# Tuning a minibinder against an archaeal TrmB-family protein

The target is an archaeal protein containing the N-terminal domain of the transcription regulator TrmB.

Target sequence: MSPQKPISSISTCKDIVQCAFSLNDFEVEVFRSAFKQGPMRADELADLMGVERSKVYRALQKLLSCGMCIRETRSLEKGGYYHVYSTIDRDVLRSKIERCIGEWNERMRDAMARFDERSANDIV

Starting minibinder, 83 residues: GPMREFKRLEDEALEVLEQAMPMPEHIRAFEKVKRAVERHVDDPEARRMIERIERLIKNGEVNEEELIYLILDLIDEAKRVLQ

Every structure and effect described here comes from computer prediction rather than measurement.

The site on the target has a helical part, carrying A42, R53, S54, Y57, R58 and Q61, and a set of strands, carrying R71, T73, Y81, Y82, H83 and Y85. It mixes positively charged arginines with aromatic rings.

The binder meets it mainly with two helices. On helix 1, D11, E15 and E18 form salt bridges with target R53, while L14 and L17 lie against target Y57. On helix 4, E65 pairs with target R71, and D73 and D76 with target R58. Each variant is compared with its parent, the best design up to that point.

## L72D

Here's the takeaway for L72D: predicted binding deteriorates. In the parent, this helix 4 leucine hydrogen-bonds through its backbone to target R58. An acid might seem a natural neighbor for arginine, but with aspartate the binder has no reliable modelled position. The spot may suit a nonpolar side chain better.

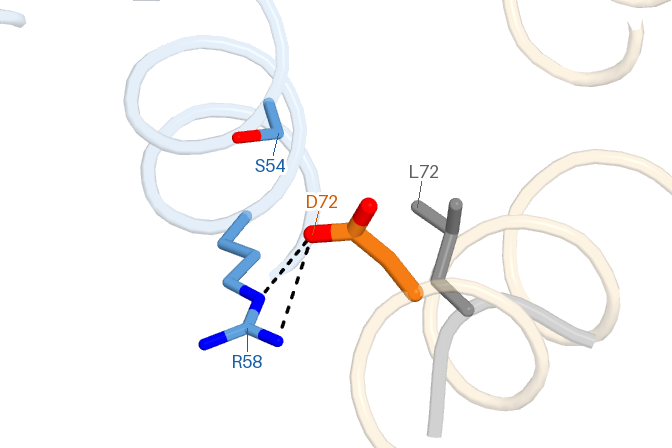
L72D beside target S54 and R58, with the old side chain in gray, the new one in orange and target residues in blue. The close-ups each come from a single predicted structure, whose polar contacts are dashed; some don't hold up in repeat predictions, and the text doesn't count them.

## A20G

For A20G, we'd expect binding on par with the parent's. The binder's loop alanine rests against target Y81, Y82 and H83, whereas glycine only grazes G80 and Y81.

The binder shifts, losing the backbone hydrogen bonds from its L17 and L72. In exchange, its K7 pairs with target E52, and its E10 and Y69 hydrogen-bond to target S54 and Y85, respectively. The gains and losses may cancel, and alanine stays.

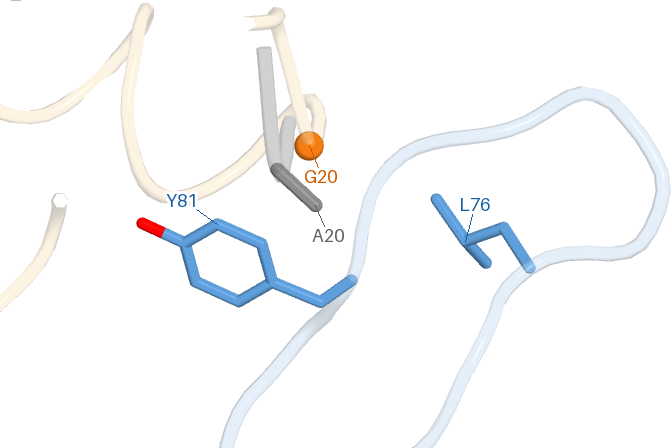
A20G near target L76 and Y81, with the old binder laid onto the new pose.

## L72E

Set against the parent, L72E is predicted to be far worse. Leucine's backbone bond to target R58 gives way to a complex too uncertain to interpret. Glutamate's longer reach offers no rescue over aspartate, which suggests that the trouble lies in trading a nonpolar group for a charge.

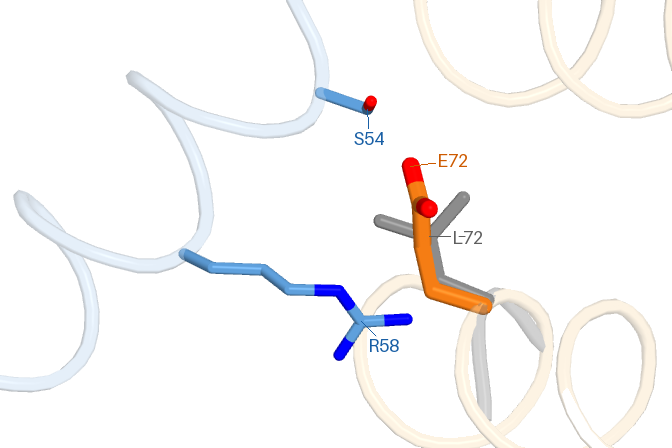
L72E laid onto the parent's pose, beside target S54 and R58.

## E18D

With E18D, the complex is predicted to form about as readily as before. The shorter acid on helix 1 keeps the salt bridge to target R53 and the hydrogen bond to Y57, and still sits near the like charge of target D43. It gives up glutamate's packing but adds a backbone-to-backbone hydrogen bond with target H83, while binder D11 loses its salt bridge. The trade looks even and is not carried forward.

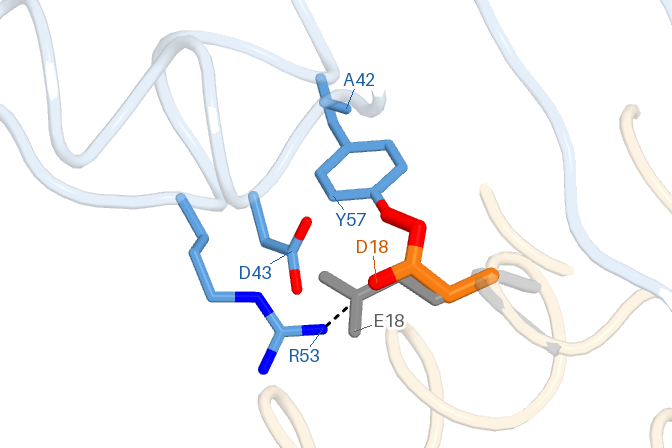
E18D among target A42, D43, R53 and Y57.

## E65I

The computed call on E65I is weakened binding. On helix 4, glutamate both leans against target R71 and pairs with its charge. Isoleucine cannot make that salt bridge, a plausible reason why this variant finds no dependable placement.

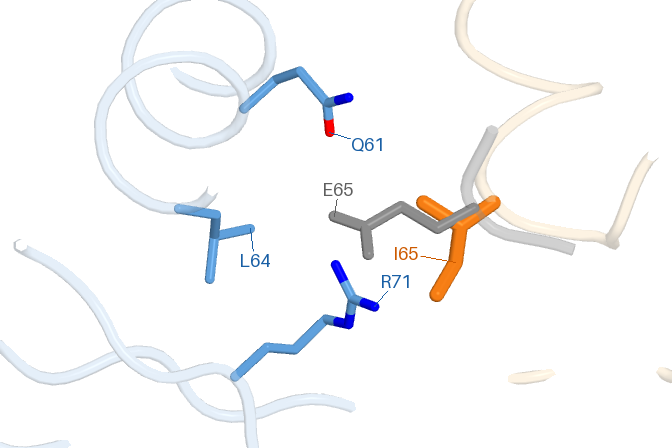
E65I with target Q61, L64 and R71.

## D11Q

The takeaway for D11Q is that modelled binding declines. The helix 1 aspartate forms a salt bridge with target R53, and with glutamine the docking becomes uncertain. Glutamine is polar but neutral, so the charge itself probably matters.

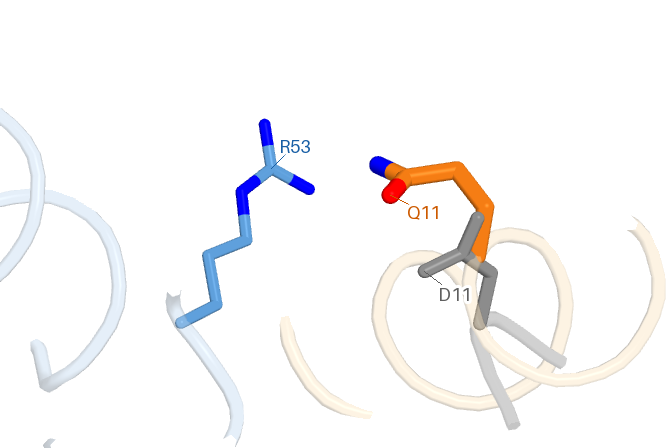
D11Q beside target R53.

## E18L

For E18L, we'd expect much weaker binding than the parent's. Leucine removes a possible repulsion from target D43, but it cannot reproduce glutamate's salt bridge to R53 or its hydrogen bond to Y57, and no trustworthy arrangement emerges. Since aspartate is tolerated, this position appears to want a polar, probably acidic, group.

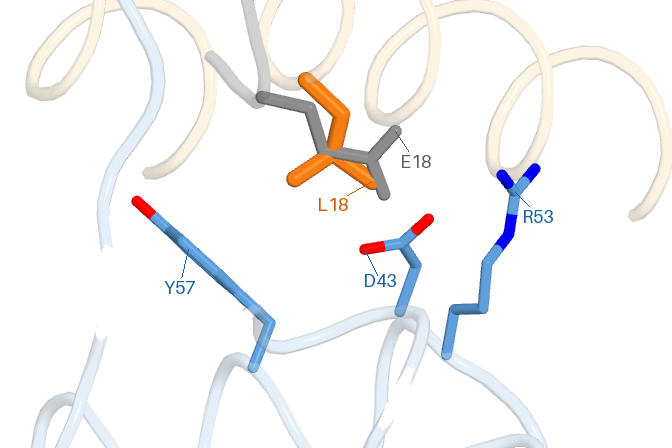
E18L with target D43, R53 and Y57.

## L17W

L17W comes out about equivalent to the parent in predicted binding. The helix 1 leucine touches target Y57 and H83, with a backbone hydrogen bond to the latter. Tryptophan loses that bond but keeps both neighbors, reaches target R71 and hydrogen-bonds to Y85. The extra contacts bring no clear gain, so the parent stands.

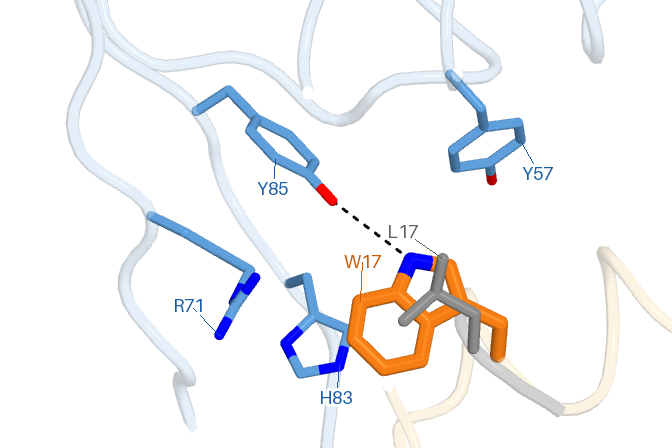
L17W among target Y57, R71, H83 and Y85.

## Y69F

If the binder takes on Y69F, the modelled complex forms about as readily. On helix 4, tyrosine hydrogen-bonds to the backbone of target Y57 and rests on Q61. Phenylalanine keeps only the Q61 contact, suggesting that the hydroxyl contributes little. The parent is unchanged.

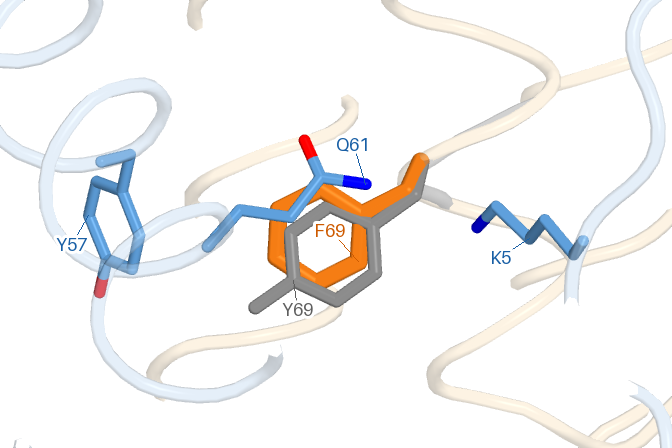
Y69F with target K5, Y57 and Q61, the old binder laid onto the new pose.

## L17A

The computed call on L17A is greatly improved binding, and this variant becomes the parent. Alanine still touches target Y57 but gives up leucine's contacts with H83.

Elsewhere, binder I68 now meets target Y57, and binder L72 meets target S54. A smaller side chain on helix 1 may let helix 4 settle more closely. That apparently outweighs two costs: binder E18 loses its hydrogen bond to target Y57, and binder E15 comes near the negative charge of target D43.

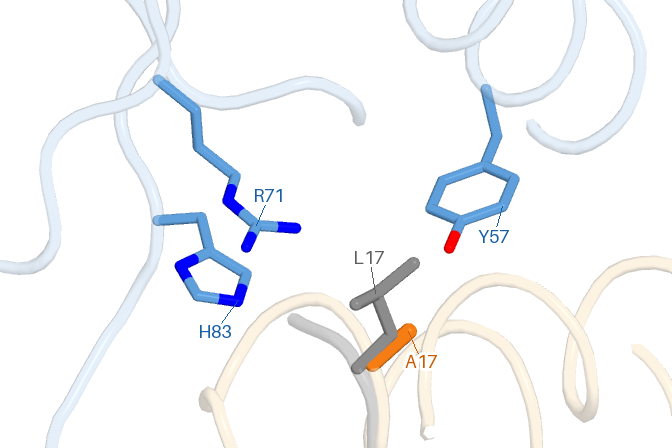
L17A beside target Y57, R71 and H83.

## L72F

Here's the takeaway for L72F: predicted binding deteriorates sharply. In the new parent, leucine nestles against target S54, Y57 and R58. Phenylalanine keeps the last two and makes a backbone hydrogen bond to R58, but it loses S54, and binder D73 loses its salt bridge to target R58. The ring may be too bulky, so being nonpolar is seemingly not enough. Leucine stays.

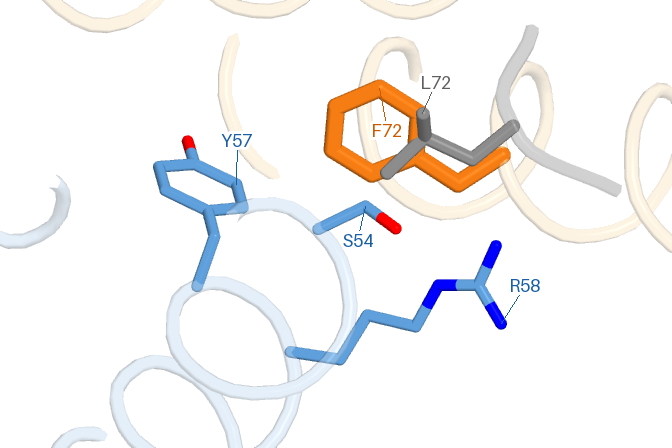
L72F against target S54, Y57 and R58.

## E15D

For E15D, we'd expect stronger binding than the parent's. Glutamate on helix 1 pairs with target R53 but also lies close to target D43. Aspartate, one carbon shorter, keeps the salt bridge without that close approach. Reduced repulsion is the likely benefit, even though binder L72 slips off target S54. E15D joins L17A in the parent.

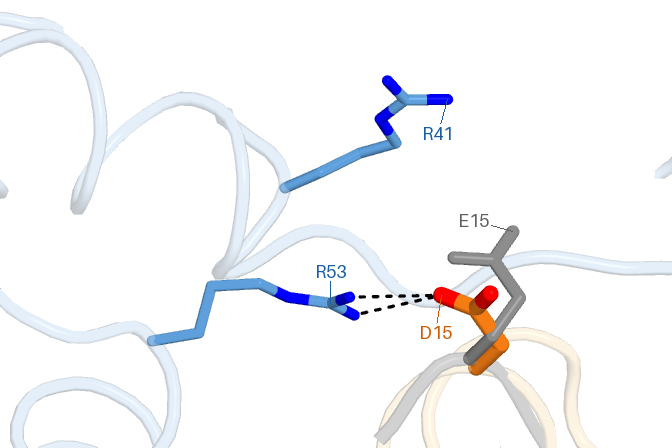
E15D with target R41 and R53.

## M3R

Against this parent, M3R is predicted to be roughly equivalent. Neither methionine nor arginine makes a lasting contact with the target from this early position in helix 1, which probably explains the indifference. The mutation is not kept.

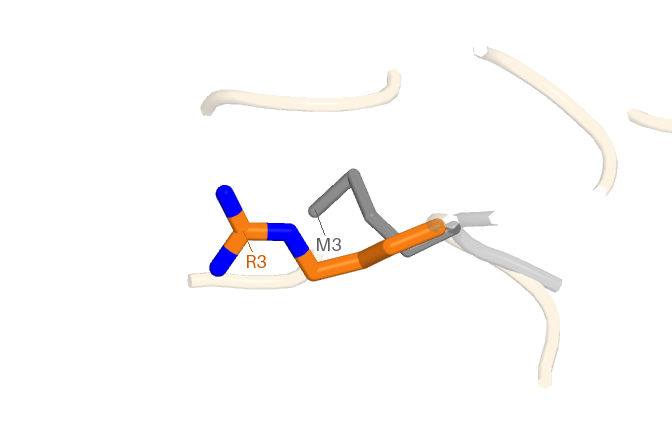
M3R, with no target residue close enough to be drawn.

## Y69L

With Y69L, the complex is predicted to form more readily. In the current parent, tyrosine lies against target Y57 and Q61 without its earlier hydrogen bond. Leucine holds both contacts and adds target R58, while binder L72 regains target S54. A compact aliphatic side chain seems to fit here better than a ring, and Y69L is carried forward.

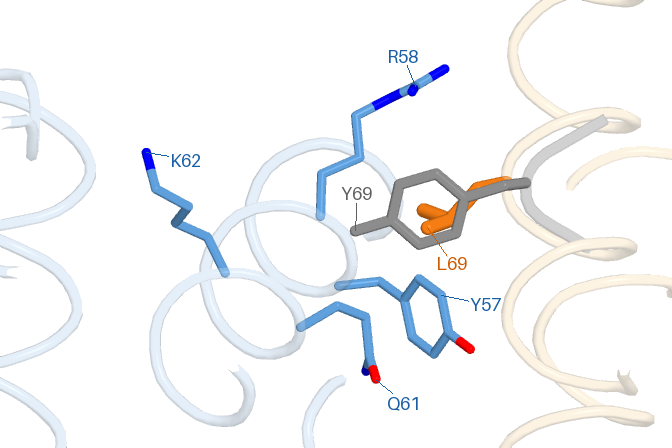
Y69L among target Y57, R58, Q61 and K62.

## E18D on the L17A+E15D+Y69L parent

The computed call on E18D in this setting is essentially unchanged binding. Binder E18 now sits against target A42, Y57 and Y85, hydrogen-bonds to Y85 and shares a backbone hydrogen bond with target H83. Aspartate keeps only the backbone bond and comes close to the like charge of target D43. The contacts don't explain why this costs so little. Glutamate stays.

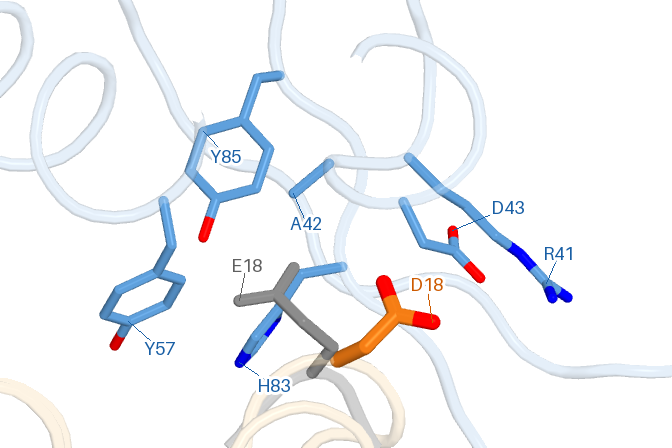
E18D with target R41, A42, D43, Y57, H83 and Y85.

## L69I

The takeaway for L69I is that predicted binding holds steady. Isoleucine keeps leucine's contacts with target Y57 and R58 and lets go of Q61, hinting that the Q61 contact is dispensable. The parent retains leucine.

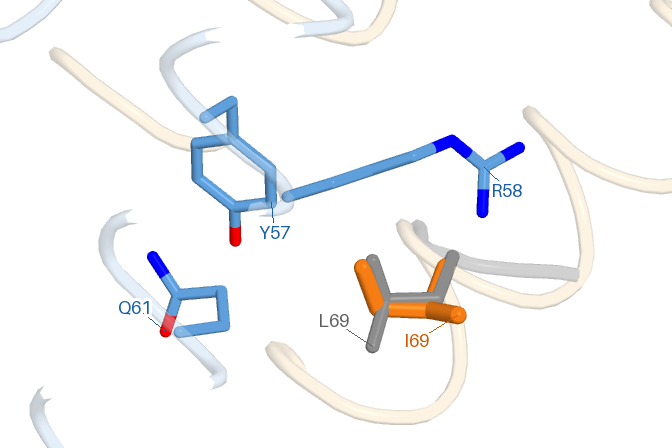
L69I beside target Y57, R58 and Q61.

## The resulting design

The best design overall is E15D+L17A+Y69L. Its interface is modelled with confidence, and it is predicted to bind far better than the start.

Final sequence: GPMREFKRLEDEALDVAEQAMPMPEHIRAFEKVKRAVERHVDDPEARRMIERIERLIKNGEVNEEELILLILDLIDEAKRVLQ

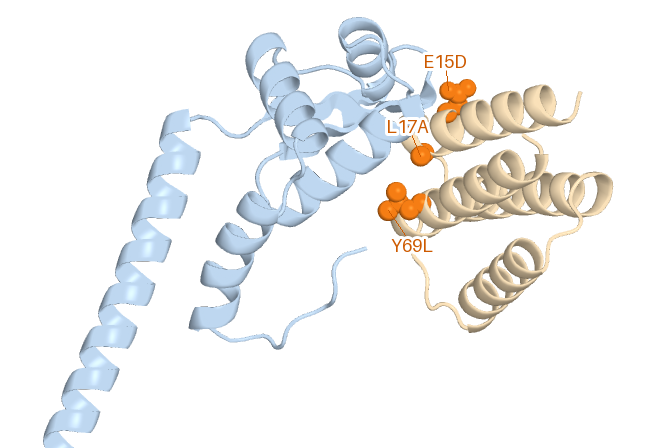
The whole final complex, with the target in pale blue, the binder in pale orange and the side chains that differ from the start as orange spheres.

## What this target wants from a binder

The predictions favor a compact nonpolar center. Binder L14, A17, I68 and L69 gather around target Y57, and binder L72 lies against target S54 and R58. Alanine fares best of the residues tried at position 17, leucine or isoleucine at 69, and leucine at 72.

Around that center, they favor acids facing the target's arginines: binder D11 and D15 for R53, E65 for R71, and D73 and D76 for R58. At position 15, the shorter acid is preferred, probably because it stays clear of target D43, while position 18 accepts either acid. The roles of binder L14, I68, D73 and D76 rest on modelled contacts alone, since no variant changes them.

The changes to avoid, by these predictions, are neutral replacements like those tried at binder positions 11, 18 and 65, and an acid or an aromatic ring at 72. Extra bulk is no shortcut either: every retained mutation makes a side chain smaller.